Q: The target is the large ribosomal subunit protein uL24c from Bacillariophyta.

Its sequence is: MPQKQKVNVKIGDSVTVISGFHKNETGEVLKINRKNGKIIVKGINFKFKHVKPTTENEIGEIKQFEAPLHHSNVKLNLKKVL

The starting minibinder is: MSKRELLREIKAYYERRKRKMSLNDPRLRMRVRNIDRRIRLYERGEIELSDDSLTQLIAAVAAAMGDPEAGRRFMRMLEAQ

Predicted complex (target, then binder):
């Protein structure tokens, strides 16, 4: 079956980050976007984003969230067979 | 304050909190190792002190310490540059 993006992990899999800032960190795959090959891994690659205030308060909310990683930067953690 | 001074503030907070942590959790230990490495790279000039790079450090430190309020505080300090 031909595919442009081959994603070898599934939601719920334990994966290990193999490169970058989060190298050797592990987590559970929460979401997969097969169109662009990006995944969200629980507890990994947190970022802050501004959420505009609903009032005229100059200080808006800054929220922390898990940002997507490309699946090529992780490997399946086979130790978590269960 | 300058980006270099902000890095020092983040490092001071991080080192203070790290001394109080239990590092029995391997996931937490790996996060701490990565933060330590990133700080060394900044101090050696191997990565640029930019808005993007400091934002990444702030997010990692806040997540590792379970302290998003500290993360928000540092983000505001960065934006005041």

A: All structures and changes in binding here are predictions, not measurements.

Q: What happens when the binder's Pro68 is mutated to Val?

A: The mutation is predicted to be neutral. Pro68, in helix 4, only grazes the target's Phe48 and Gln64. Valine rests against that glutamine, but the contact brings no clear benefit, so the starting sequence remains the working design.

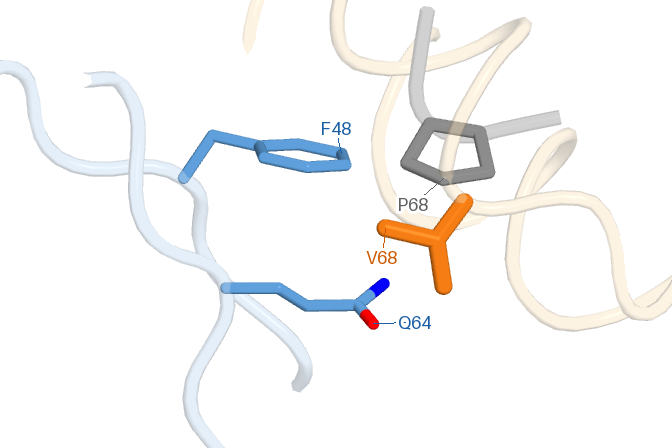
Pro68 to Val near the target's Phe48 and Gln64, with the old side chain in gray, the new one in orange and target residues in blue. These views use one predicted model apiece and draw its polar contacts as dashes; some don't hold up in repeat predictions, and the text doesn't count them.

Q: What about Arg38 to Met, in helix 2?

A: This variant is predicted to bind worse and is set aside. Arg38 lies against Phe21 in a target loop, and with methionine the binder cannot be placed reliably. Arginine's flat, charged end often pairs well with aromatic rings, which may be what methionine lacks.

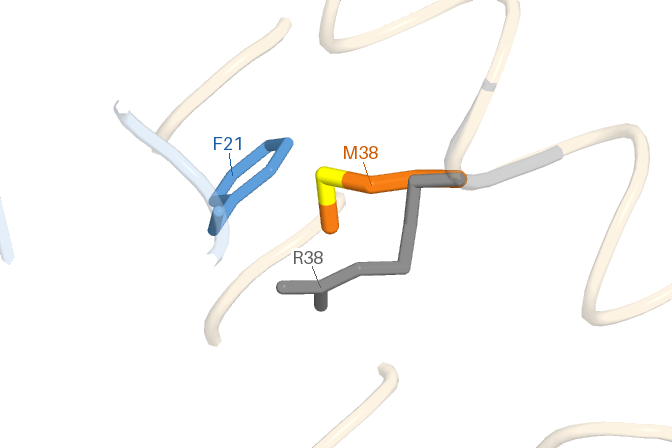
Arg38 to Met beside the target's Phe21, with the variant overlaid on the working design's pose.

Q: And Glu79 to Met, in helix 4?

A: It is predicted to be tolerated, with no clear gain. Glu79 hydrogen-bonds to the target's His50, whereas methionine packs against the target's His50 and Ile62. The binder's Arg31 also comes to rest on the target's Glu25. The exchange appears roughly even, and the working design keeps glutamate.

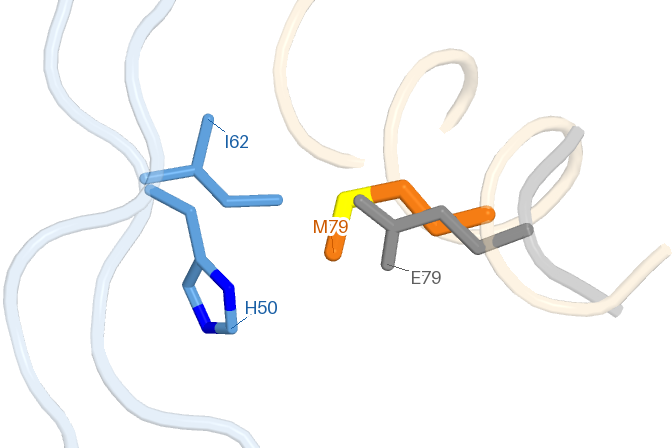
Glu79 to Met with the target's His50 and Ile62.

Q: How do Asn34 to Leu and Arg72 to Phe fare together?

A: The pair underperforms in silico and is dropped. Asn34, in helix 2, hydrogen-bonds to the target's Glu25 and to its backbone at Phe21 and Lys23. Arg72, in helix 4, lies across the target's Phe48 and Ile62 and bonds to the latter's backbone. Neither new side chain can form such bonds, but the variant's pose is uncertain and the blame cannot be divided.

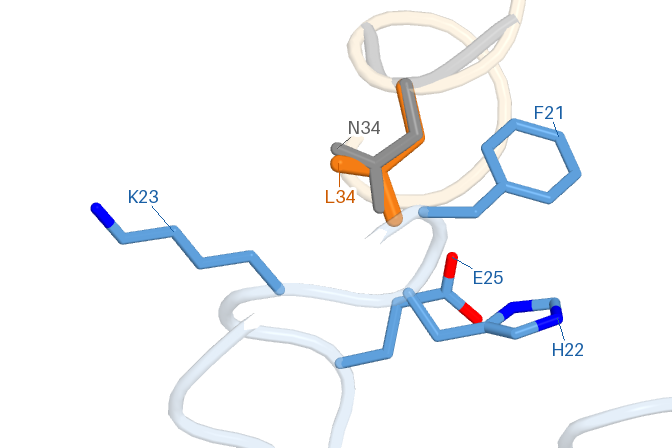
Asn34 to Leu, overlaid on the working design's pose, with the target's Phe21, His22, Lys23 and Glu25.

Q: What does Asn34 to Arg do by itself?

A: It is predicted to be deleterious, so Asn34 stays. No dependable binding arrangement emerges. Arginine can donate hydrogen bonds, but it is probably too long to fit where asparagine's short amide meets the target's loop backbone.

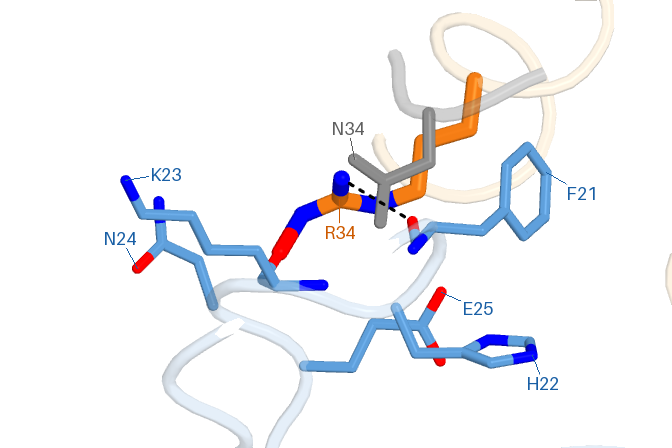
Asn34 to Arg beside the target's Phe21, His22, Lys23, Asn24 and Glu25.

Q: What about Ala59 to Leu, in helix 3?

A: The mutation is predicted to be damaging and is not kept. Alanine's methyl group sits against Phe46, Lys47 and Phe48 on a target strand. Leucine may be too bulky for so close an approach, although there is no trustworthy pose to confirm crowding.

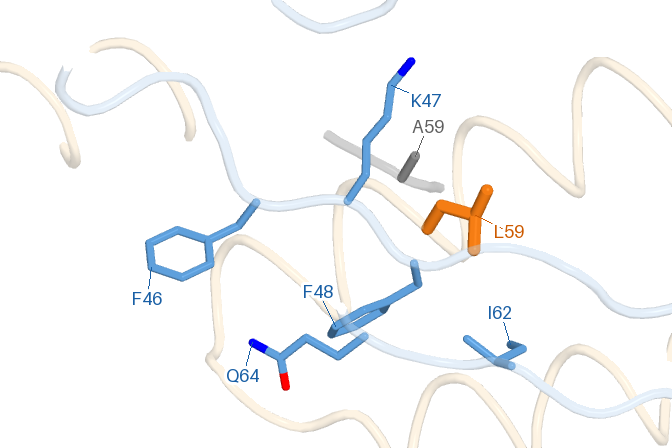
Ala59 to Leu with the target's Phe46, Lys47, Phe48, Ile62 and Gln64.

Q: And Met30 to Asn combined with Arg37 to Met, both in helix 2?

A: This variant is predicted to bind worse, and neither mutation is retained. Met30 leans on the target's Asn24 and Glu25, while Arg37 only brushes the target's Gly20 and Phe21. After the mutations, the binder's placement is unclear. The shorter asparagine might lose methionine's packing, but either change could be responsible.

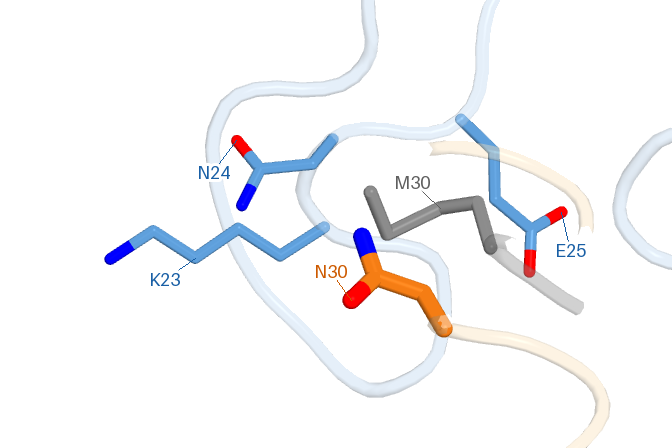
Met30 to Asn near the target's Lys23, Asn24 and Glu25.

Q: How does Arg38 to Ile compare with the working design?

A: It underperforms in silico, so arginine remains. As with methionine, the model with residue 38 against the target's Phe21 gives way to an uncertain one. This suggests that a hydrophobic side chain alone cannot replace arginine beside that ring.

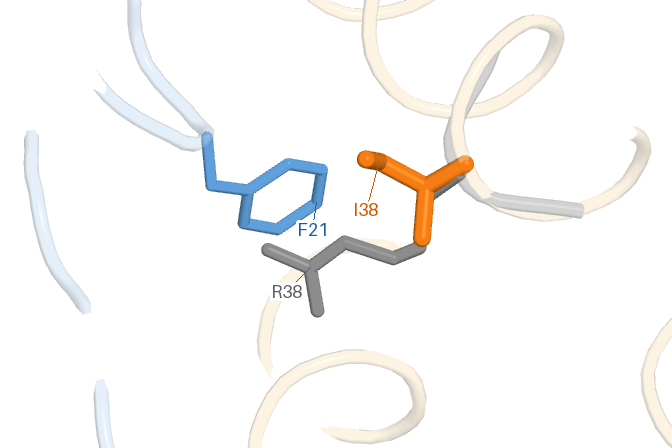
Arg38 to Ile near the target's Phe21, superimposed on the working design's pose.

Q: What about Arg33 to Lys?

A: The swap is predicted to be neutral and is not carried forward. Neither side chain at this helix 2 position makes a lasting contact with the target, and the positive charge is preserved, which plausibly explains the lack of effect.

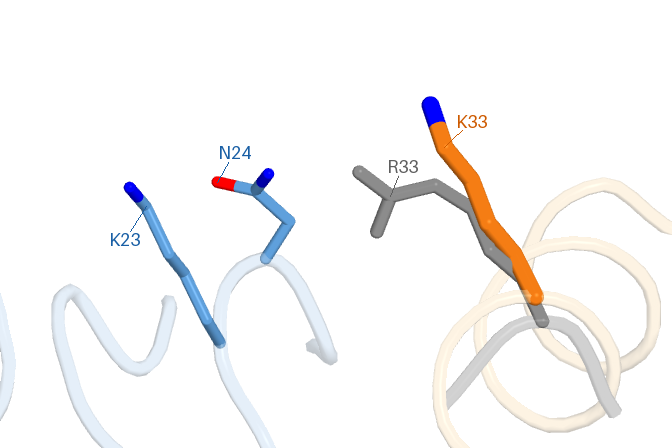
Arg33 to Lys, shown with the target's Lys23 and Asn24.

Q: What happens with Thr55 to Asn together with Glu79 to Met?

A: This variant is predicted to bind far better and becomes the working design. Thr55, in helix 3, has no stable partner, but asparagine packs against the target's Phe48 and hydrogen-bonds to its backbone. Met79 again trades a hydrogen bond to the target's His50 for packing on that residue and Ile62. The binder's Asp52 also gains a salt bridge to the target's Lys47. Since Met79 alone is neutral, the gain probably comes from Asn55 or from the combination.

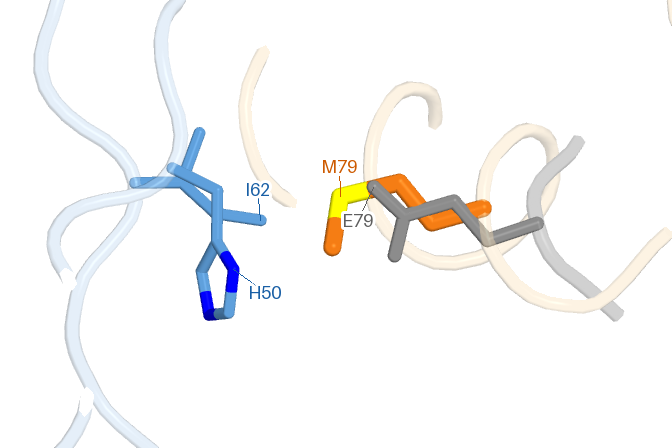
Glu79 to Met in the double variant, with the target's His50 and Ile62.

Q: From there, what does Arg38 to Phe do?

A: It is predicted to be severely damaging, and Arg38 is kept. Phenylalanine lies against the target's Phe21 just as arginine does, so the contacts do not explain the loss. Taken with methionine and isoleucine, it suggests that arginine's charge or polar end matters here.

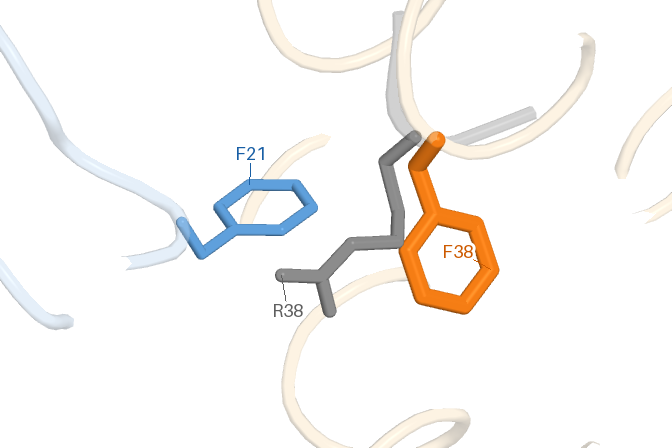
Arg38 to Phe beside the target's Phe21.

Q: And Gln56 to Leu with Arg76 to Ile?

A: Together they are predicted to be deleterious, leaving the working design unchanged. Gln56, in helix 3, touches the target's Phe21 and Lys47, while leucine keeps only the former. The salt bridge from the binder's Asp52 to that lysine disappears too. In helix 4, Ile76 packs against the target's Ile62, which Arg76 scarcely reaches. The losses around the lysine may outweigh that packing, though neither mutation is examined alone.

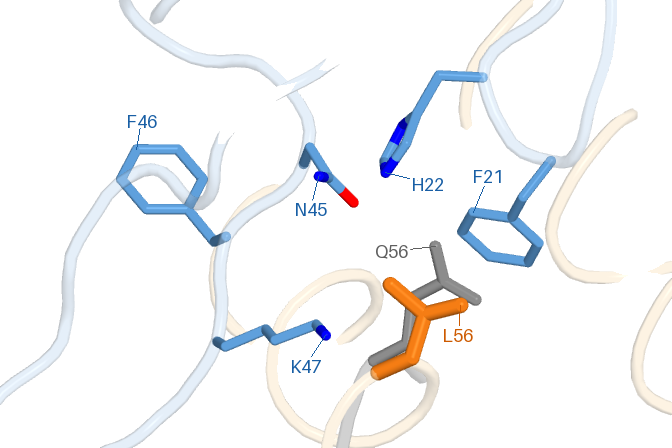
Gln56 to Leu among the target's Phe21, His22, Asn45, Phe46 and Lys47.

Q: What about Ala59 to Gly?

A: It is predicted to be advantageous and joins the working design. Glycine only skims the target's Phe46, Lys47 and Phe48, where alanine packs, but the binder's Arg37 gains a hydrogen bond to the backbone of the target's Phe21. Removing the methyl group may let the binder settle more favorably, which would fit leucine's poor result at this position.

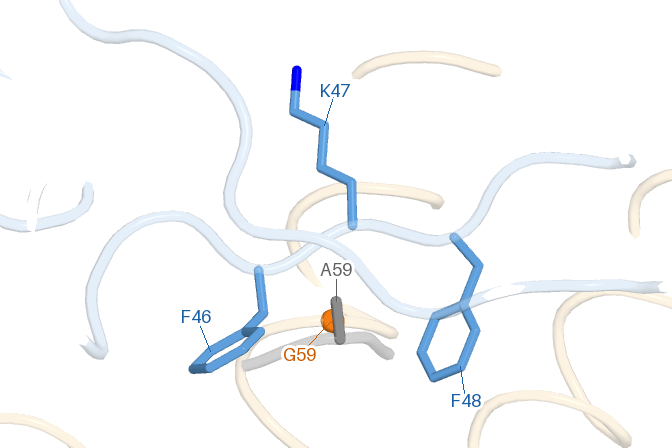
Ala59 to Gly opposite the target's Phe46, Lys47 and Phe48.

Q: How does Met75 to Phe fare, in helix 4?

A: It outperforms the working design in silico and is carried forward. Methionine contacts the target's Phe48 and Ile62. Phenylalanine keeps those partners and also reaches the target's Lys49 and His50, so its broad, rigid ring seems to cover this strand surface more fully.

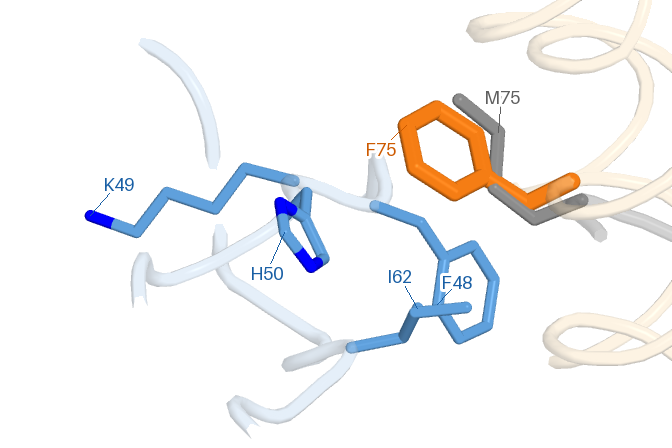
Met75 to Phe with the target's Phe48, Lys49, His50 and Ile62.

Q: What happens with Asn55 to Thr, the starting residue?

A: The reversion is predicted to bind worse, so Asn55 stays. Threonine still touches the target's Lys47 but lacks the hydrogen bond to the target's Phe48 backbone. The binder's Asp52 also loses its salt bridge, and its Gln56 loses both a hydrogen bond to the target's Asn45 and packing on Lys47. Asn55 thus appears to help hold this stretch of helix 3 against the target.

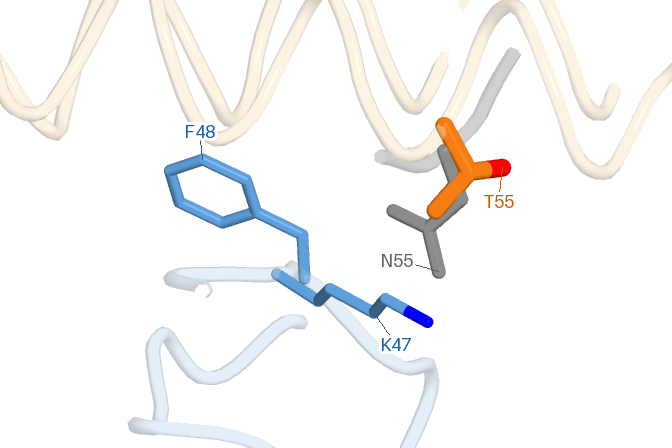
Asn55 to Thr beside the target's Lys47 and Phe48.

Q: What about Asn34 to Asp together with Gly59 to Leu?

A: The pair is predicted to be strongly deleterious and is discarded. The binder has no well-defined position on the target. Aspartate lacks the amide hydrogens that asparagine can donate and would put a negative charge near the target's Glu25. Leucine adds bulk where glycine faces the target's strand. Both could hurt, and their shares cannot be separated.

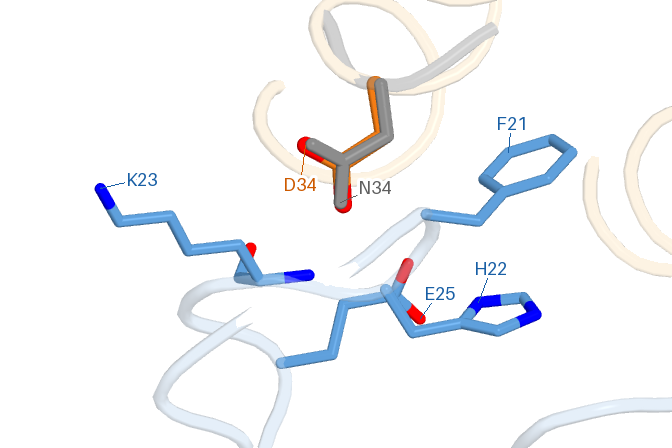
Asn34 to Asp, superimposed on the working design's pose, with the target's Phe21, His22, Lys23 and Glu25.

Q: And Asn34 to Met?

A: This variant is predicted to bind far worse, and asparagine is retained. Methionine still rests on the target's Phe21, but loses the packing on its His22 and the hydrogen bonds to its Phe21, Lys23 and Glu25. The binder's Met30 also leaves that glutamate, and its Arg37 no longer bonds to the target's backbone at Gly20 and Phe21. Asn34 seems to anchor its neighbors in a way that nonpolar packing cannot.

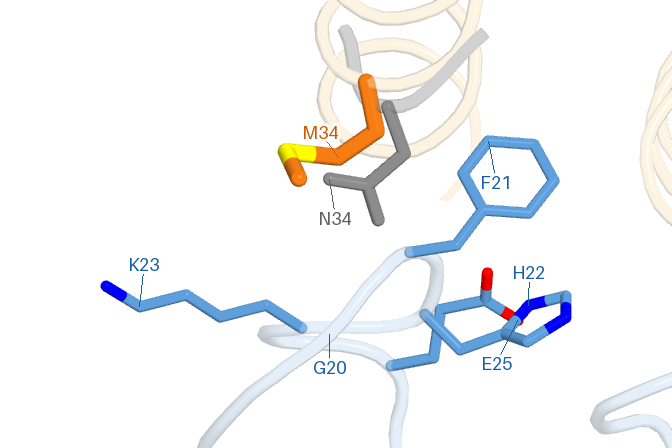
Asn34 to Met with the target's Gly20, Phe21, His22, Lys23 and Glu25.

Q: What does Asn55 to Val do?

A: It underperforms in silico and is not adopted. Like threonine, valine touches the target's Lys47 without bonding to the backbone of its Phe48, and the binder's Asp52 and Gln56 lose the same contacts. The similar results for these branched residues, one polar and one not, point to the reach and hydrogen bonding of asparagine's amide.

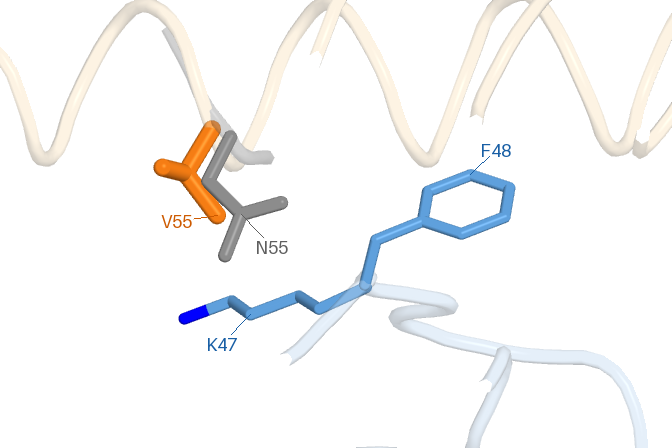
Asn55 to Val beside the target's Lys47 and Phe48.

Q: Which design comes out best overall?

A: It is the one carrying Thr55 to Asn, Ala59 to Gly, Met75 to Phe and Glu79 to Met, which is predicted to bind far better than the start, with a confidently modelled interface.

Its sequence is: MSKRELLREIKAYYERRKRKMSLNDPRLRMRVRNIDRRIRLYERGEIELSDDSLNQLIGAVAAAMGDPEAGRRFFRMLMAQ

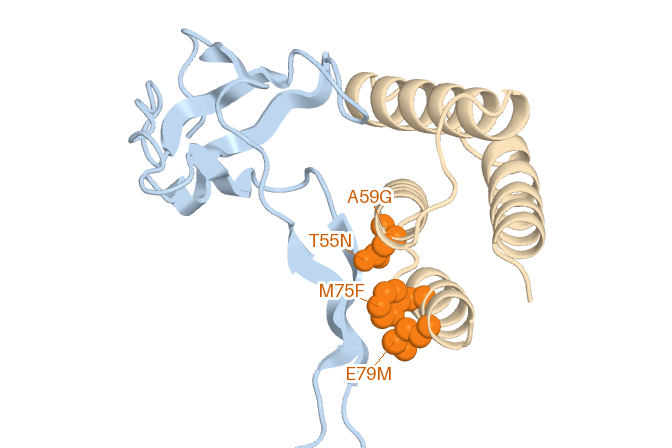
The final complex, with the target in pale blue, the binder in pale orange and side chains that differ from the start as orange spheres.

Q: What does this target want from a binder?

A: At the target's loop around Phe21, the predictions favor polar side chains on binder helix 2. Asn34 supplies a short amide that bonds to the loop backbone, Arg37 bonds to it as well, and Arg38 lies against the phenylalanine.

Along the target's strand from Phe46 to Phe48, they favor a close fit with helix 3. That means a backbone-bonding asparagine at binder position 55 and glycine at 59, with Asp52 and Gln56 engaging the target's Lys47.

Over the target's Phe48, His50 and Ile62, they favor broad packing from helix 4, particularly an aromatic ring at binder position 75. The binder's Arg72 adds packing and a backbone hydrogen bond, and Met79 fits there too, although it shows no benefit alone.

The predictions argue against long or nonpolar replacements at binder position 34, hydrophobic residues at 38, threonine or valine at 55, and bulk at 59.